Q: The target is an archaeal DUF2283 domain-containing protein: MEATVENVDKLDVAYDKQRDVLYISFGEPREADESKLTENDIVVRYRHGKVVGLTIISFSKRLPPEH

The starting binder is a nanobody, numbered sequentially along its chain: QVQLAETGGGLVQPGGARTLSCAASESIENIYMMGWYRQAPGKPRELVAEITVAGYIDYGDSLKGRFTISRDNAANTVNLQMNNLAPEDTALYYCNAKAVRGDRTYDYWGQGTQVTVSS

Computed backbone of the complex, before any changes:
């Protein structure tokens, strides 16, 4: 899937520790009206057909293990 | 109507095995997590196993490696292989699916399928 993103210069990042989910918003966080889940456990969030953010599911499991 | 269809429950002898299966309705979009919870009488519901689209798995602490979860993403189906069953595994087993639409997360639950391990 291809996506066009705007406001890549200004990222808002928030981590939900209880759900282990990382929210990345392009520009100020905006309400999404549509979502698409990828095969890599990443949700692309849309508002009025434009990508407004990403939701990274199982974020802590993607980090490299400590030696 | 039926959003999660559970099969595979029933009576089993100690030491036996059983496979539970759950299929999610096609009407549920963006299911990022599927799994199983169980509840014995008088006890709180507890996680048995859950698996994401990418294959990240969490198992409940009490299972000691006896259970294996797998998922068919194209069919939105999750299976739980239970081995070496004991009376303490007797419970109502619920299928769970977690989905997302917009900014909201939705939990879907099956009606539960009973697994009874005879003493």
């Amino acid at each position: 899937m291809e996506a066009t993103v705007e406001n890549v210069d200004k990222l808002d990042v928030a981590y939900d520790k209880q759900r282990d989910v990382l929210y990345i918003s392009f520009g100020e966080p905006r309400e999404a009206d549509e979502s698409k889940l990828t095969e890599n456990d990443i949700v692309v969030r849309y508002r009025h057909g434009k990508v407004v953010g990403l939701t990274i599911i199982s974020f802590s499991k993607r980090l490299p293990p400590e030696h | 109507q039926v959003q999660l269809a559970e099969t595979g429950g029933g009576l089993v002898q100690p030491g036996g095995a059983r496979t539970l299966s759950c299929a999610a309705s096609e009407s549920i979009e963006n299911i990022y997590m599927m799994g199983w919870y169980r509840q014995a009488p008088g006890k709180p519901r507890e996680l048995v196993a859950e698996i994401t689209v990418a294959g990240y798995i969490d198992y409940g602490d009490s299972l000691k490696g006896r259970f294996t979860i797998s998922r068919d993403n194209a069919a939105n189906t999750v299976n739980l292989q239970m081995n070496n069953l004991a009376p303490e595994d007797t419970a109502l087993y619920y299928c769970n699916a977690k989905a997302v639409r917009g900014d909201r997360t939705y939990d879907y639950w099956g009606q539960g399928t009973q697994v009874t391990v005879s003493s």

A: All structures and outcomes here come from computational prediction, and none has been confirmed by experiment.

Q: What do the binder swaps Tyr32Glu in CDR1 and Tyr56Trp in CDR2 do?

A: They underperform the start by far in silico, with no reliable binding arrangement. Tyr32 rests against target Leu37 and Ile57, and Tyr56 against target Ser58 and Lys61. Glutamate probably suits the hydrophobic pair poorly, though either swap could be responsible.

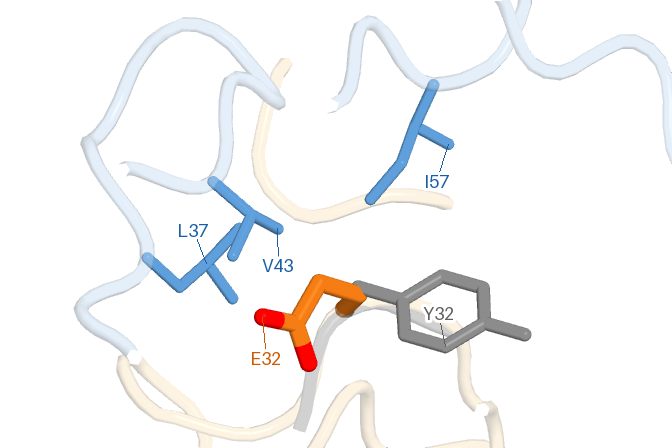
Tyr32Glu, overlaid on the earlier pose near target Leu37, Val43 and Ile57, with the old side chain gray, the new orange and target residues blue. Throughout, dashed lines are the polar contacts of just the one model drawn; the text goes by what most predictions agree on, which may be fewer bonds.

Q: What about Ala54Leu in CDR2 with Gly102Glu in CDR3?

A: Predicted binding is severely impaired, and the placement becomes uncertain. Ala54 nestles against target Asn40 and Asp41, while Gly102's backbone hydrogen-bonds to target Ser35. Leucine may crowd its site, and glutamate may be repelled by target Asp33 and Glu34.

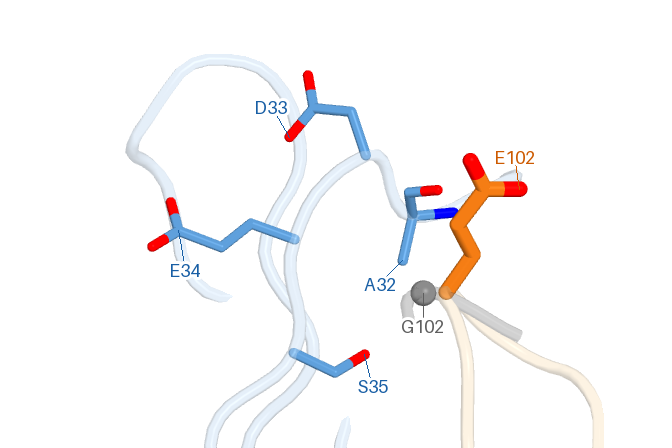
Gly102Glu beside target Ala32, Asp33, Glu34 and Ser35.

Q: And Ala54Asp with Tyr56Glu?

A: This pair also underperforms heavily in silico, without a dependable pose. Ala54's backbone hydrogen-bonds to target Asp41, so aspartate would bring like charges together. Glutamate might pair with target Lys61, but gives up Tyr56's aromatic surface.

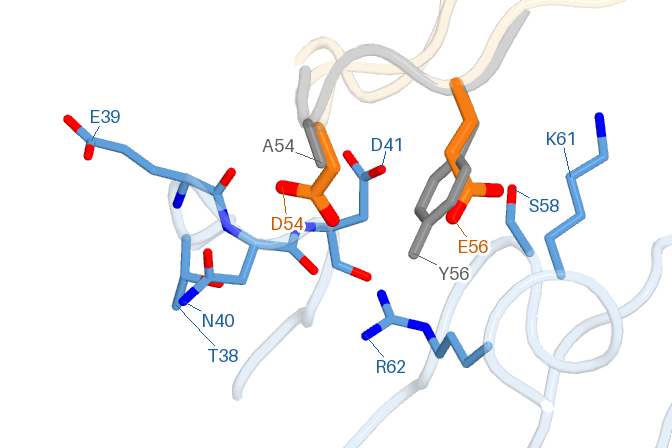
Ala54Asp and Tyr56Glu, overlaid on the earlier pose near target Asn40, Asp41, Ser58 and Lys61.

Q: How do Asn30Gly and Ile31Glu fare in CDR1?

A: They are predicted to impair binding greatly, leaving the docking unresolved. Asn30 hydrogen-bonds to the backbone of target Ser35 and Leu37, which glycine has no side chain to do. Ile31 only grazes target Leu37, so losing the asparagine is the likelier cause.

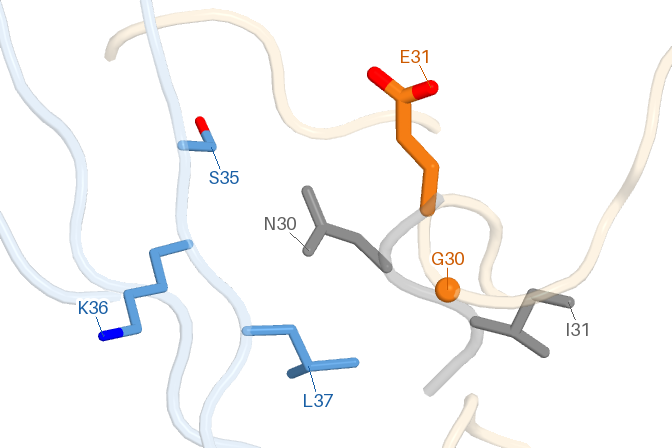
Asn30Gly and Ile31Glu beside target Ser35, Lys36 and Leu37.

Q: What follows from Thr52Ile in CDR2 with Val100Thr in CDR3?

A: The variant falls far behind in silico and has no trustworthy pose. Isoleucine lacks the hydroxyl with which Thr52 can hydrogen-bond to target Asp41, while threonine makes Val100's hydrophobic contact with target Val43 more polar. Both are plausible costs.

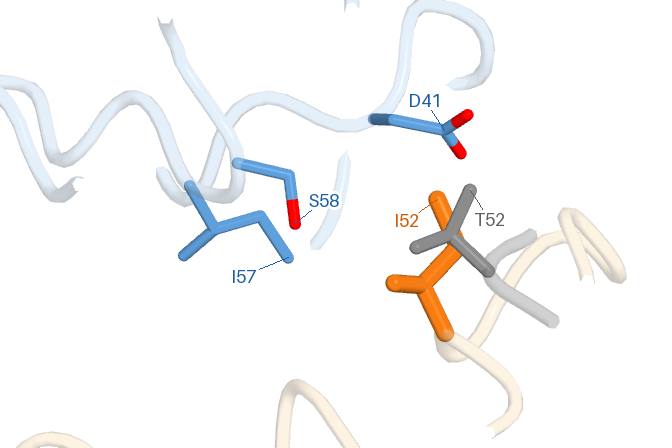
Thr52Ile near target Asp41, Ile57 and Ser58.

Q: What about Gly102Arg and Thr105Trp in CDR3?

A: They outperform the start in silico, and this design becomes the incumbent. Arg102 keeps the backbone bond to target Ser35, lies against target Asp33 and hydrogen-bonds to its backbone. Thr105 merely brushes target Arg19, whereas Trp105 covers target Arg19, Val21, Tyr23 and Thr55 and hydrogen-bonds to Tyr23.

These additions apparently outweigh lost contacts, including Asn30's bond to target Leu37 and Val100's packing with target Val43. Neither swap can be credited alone.

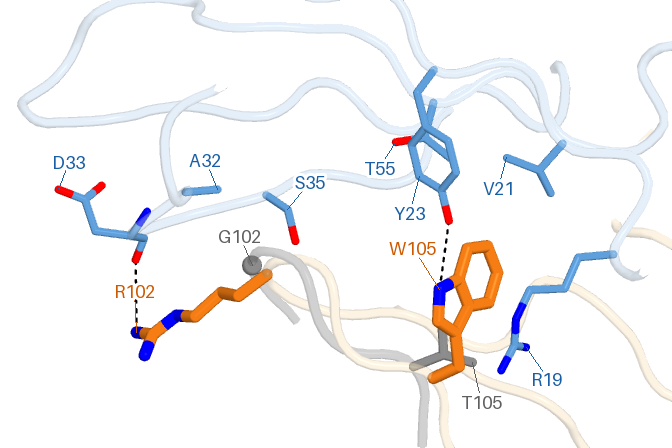
Gly102Arg and Thr105Trp with target Arg19, Val21, Tyr23, Asp33, Ser35 and Thr55.

Q: On that incumbent, what do Thr52Asn and Ala54Asn do?

A: Modelled binding is much impaired, and no clear pose emerges. Both original residues fit against target Asp41 and hydrogen-bond to it. Asparagine can donate hydrogen bonds too, so size or geometry may matter more here than polarity.

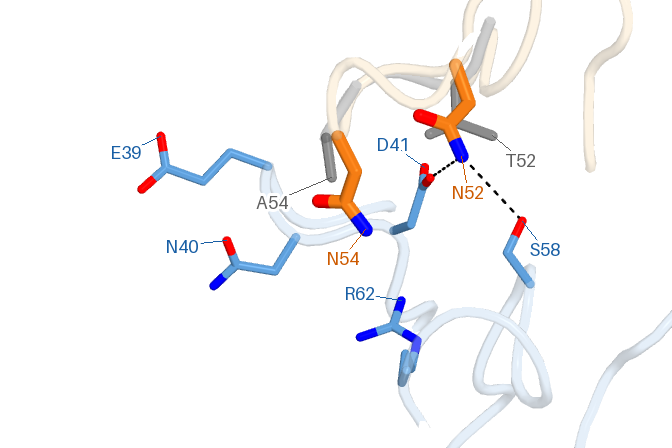
Thr52Asn and Ala54Asn near target Glu39, Asn40 and Asp41.

Q: And Tyr32Leu with Arg101His in CDR3?

A: They underperform the incumbent by a wide margin in silico. Leu32 retains target Leu37 and Ile57 and adds Asp41, while His101, like the arginine, only skims target Ser35. Elsewhere, despite some new packing, binder Asp58 loses its salt bridge to target Lys61, and Trp105 its packing with target Tyr23 and Thr55. A subtle shift of the binder may be responsible.

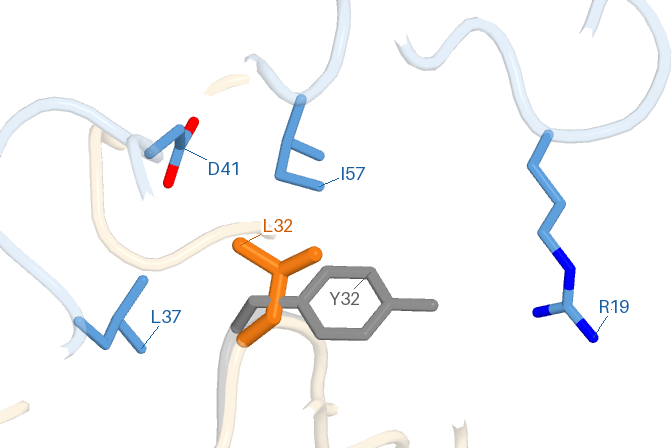
Tyr32Leu among target Arg19, Leu37, Asp41 and Ile57.

Q: How do Thr52Arg and Ile57Trp fare in CDR2?

A: The prediction is impaired binding. Arg52 replaces threonine's hydrogen bond and packing at target Asp41 with a salt bridge, and Trp57 loses isoleucine's faint touch on target Lys61. Val53 loses its packing with target Glu39 and backbone bond to Asp41, and Ala54 its packing with target Asn40. The long arginine may displace the loop.

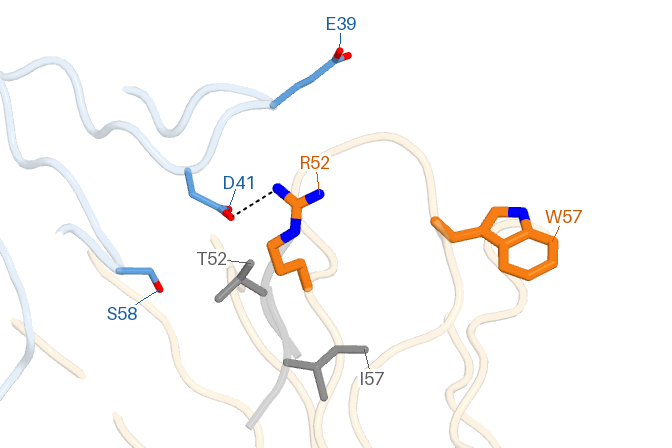
Thr52Arg and Ile57Trp with target Glu39, Asp41 and Ser58.

Q: What about Val100Pro and Asp103Gln in CDR3?

A: In silico they underperform sharply, with no settled placement. Val100 now only brushes target Val43 and Ile57, but proline could distort the loop. Asp103 hydrogen-bonds to the backbone of target Ala32 and forms a salt bridge with target Arg45, which neutral glutamine cannot reproduce.

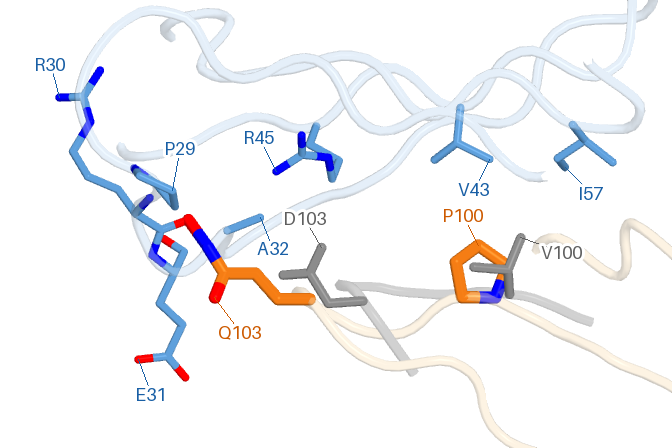
Val100Pro and Asp103Gln near target Ala32, Val43, Arg45 and Ile57.

Q: And Val53Ile in CDR2 with Trp105Asn?

A: A large impairment of binding is predicted. Ile53 keeps valine's contacts and adds target Leu37. Asn105 still meets target Arg19 and hydrogen-bonds to Tyr23, but no longer packs against Val21, Tyr23 or Thr55, suggesting that the ring's breadth matters. Binder Asp107 gains a salt bridge to target Arg19, while Asp103 loses its own to target Arg45.

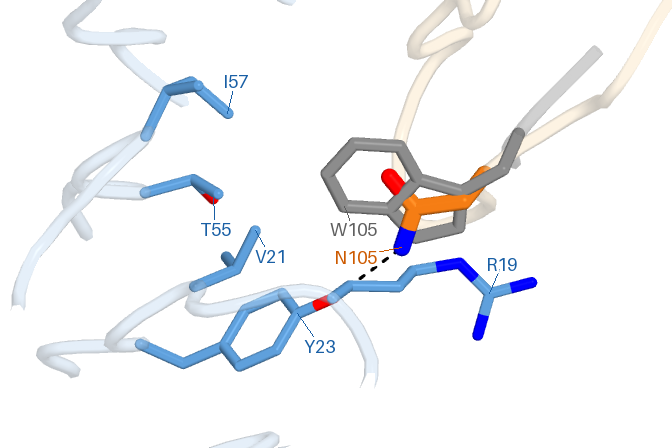
Trp105Asn beside target Arg19, Val21, Tyr23 and Thr55.

Q: What happens with Tyr32Pro and Arg101Gly?

A: The pair greatly underperforms in silico, and its docking is uncertain. Proline removes the ring lying on target Leu37 and Ile57 and constrains CDR1. Arg101 has little contact with target Ser35 to lose, though glycine could loosen CDR3.

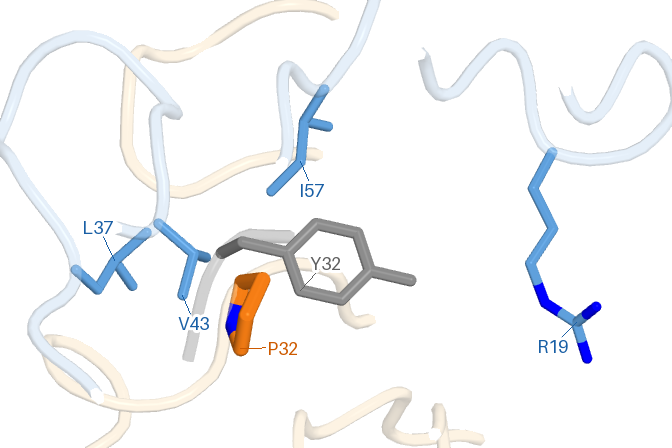
Tyr32Pro near target Leu37, Val43 and Ile57.

Q: What about Glu29Lys and Tyr32Trp in CDR1?

A: These swaps are expected to impair binding. Position 29 makes no lasting target contact either way, and Trp32 retains tyrosine's partners, target Leu37 and Ile57. Val53 and Trp105 even gain packing, so the contacts do not explain the decline.

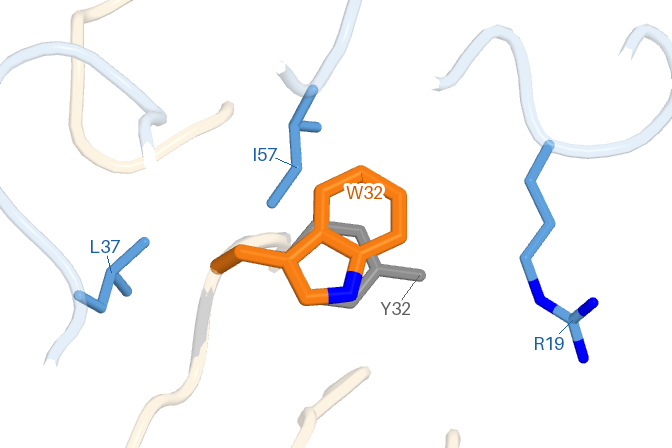
Tyr32Trp beside target Arg19, Leu37 and Ile57.

Q: And Arg102Met with Trp105Lys?

A: They underperform drastically in silico, yielding no credible pose. Methionine cannot supply arginine's side-chain hydrogen bonding near target Asp33. Lysine removes the broad ring from target Val21, Tyr23 and Thr55 and may be repelled by target Arg19.

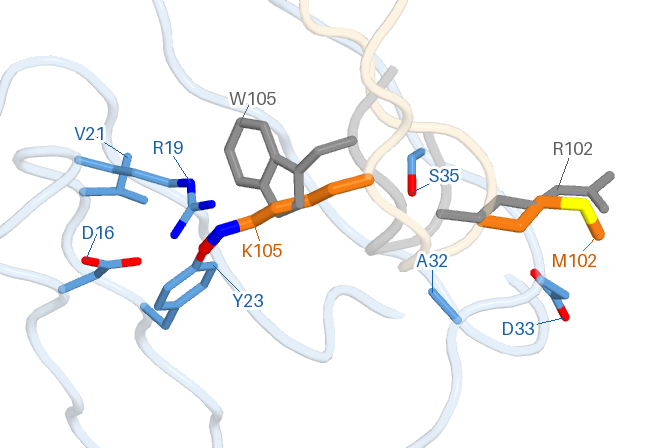
Arg102Met and Trp105Lys near target Arg19, Val21, Tyr23 and Asp33.

Q: How do Arg101Asn and Arg102Pro fare?

A: They are predicted to improve binding, and this design becomes the incumbent. Asn101 remains marginal at target Ser35. Pro102 gives up the hydrogen bond to target Asp33, but fits against target Ala32, Asp33 and Glu34 and keeps the backbone bond to Ser35.

Binder Asn30 gains hydrogen bonds to target Ser35 and the Leu37 backbone, and Asp103 packs against target Ala32 while losing its Arg45 salt bridge. Proline may hold the loop in a suitable shape, although its effect is not separated from Asn101's.

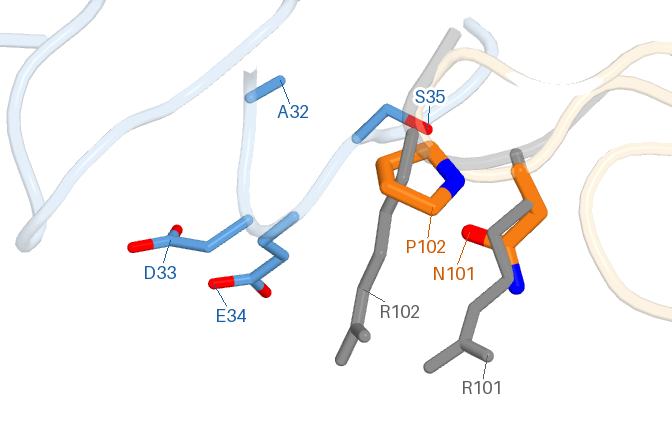
Arg101Asn and Arg102Pro beside target Ala32, Asp33, Glu34 and Ser35.

Q: What do Asn30Thr and Ile31Asp do to that incumbent?

A: Predicted binding is strongly impaired, with no reliable arrangement. Asn30 lies against target Lys36 and Leu37 and hydrogen-bonds to Ser35 and Leu37, a network the shorter threonine probably cannot span. Aspartate also puts a charge where Ile31 grazes the hydrophobic target Leu37.

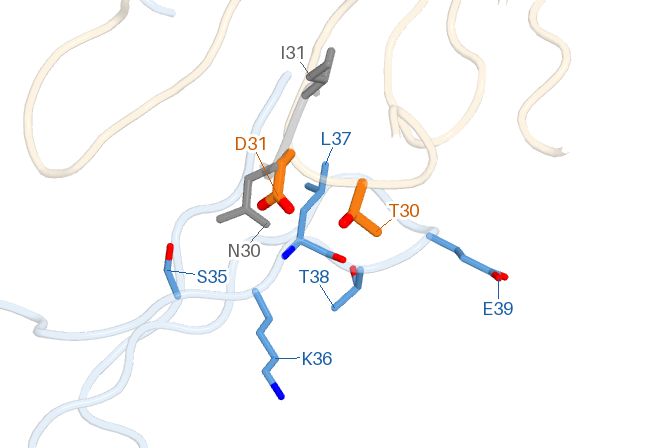
Asn30Thr and Ile31Asp, overlaid on the earlier pose near target Ser35, Lys36 and Leu37.

Q: Which design is best overall?

A: The incumbent, carrying Arg101Asn, Gly102Pro and Thr105Trp, far outperforms the start in silico and has a confidently predicted interface.

Its sequence is: QVQLAETGGGLVQPGGARTLSCAASESIENIYMMGWYRQAPGKPRELVAEITVAGYIDYGDSLKGRFTISRDNAANTVNLQMNNLAPEDTALYYCNAKAVNPDRWYDYWGQGTQVTVSS

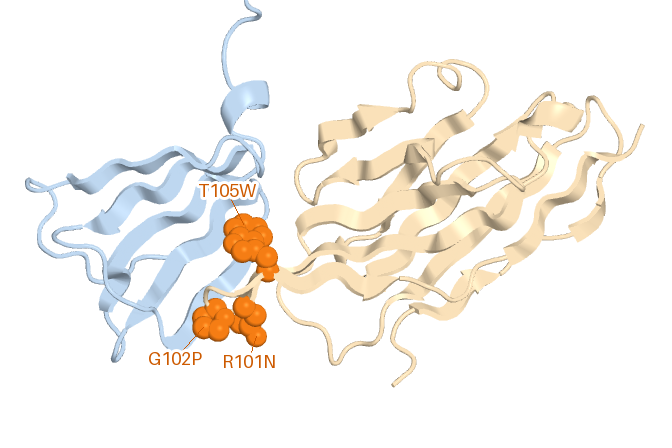
The final complex, with the target pale blue, the binder pale orange and side chains that differ from the start as orange spheres.

Q: What does this target want from a binder?

A: In CDR1, the predictions favor Asn30's amide bonding to target Ser35 and Leu37, and Tyr32's ring on target Leu37 and Ile57. In CDR2, they favor compact Thr52, Val53 and Ala54 around target Glu39 to Asp41, with aromatic Tyr56 and acidic Asp58 meeting target Lys61. In CDR3, they favor Pro102 and Asp103 along target Ala32 to Ser35, and a broad tryptophan at 105 over target Arg19, Val21, Tyr23 and Thr55.

They disfavor larger residues at binder positions 52 and 54, acids at 31, 54 or 102, and replacing Asn30, Tyr32 or Trp105. Because the swaps come in pairs, these preferences are inferences, but close fit and backbone hydrogen bonds appear to count for more than extra salt bridges.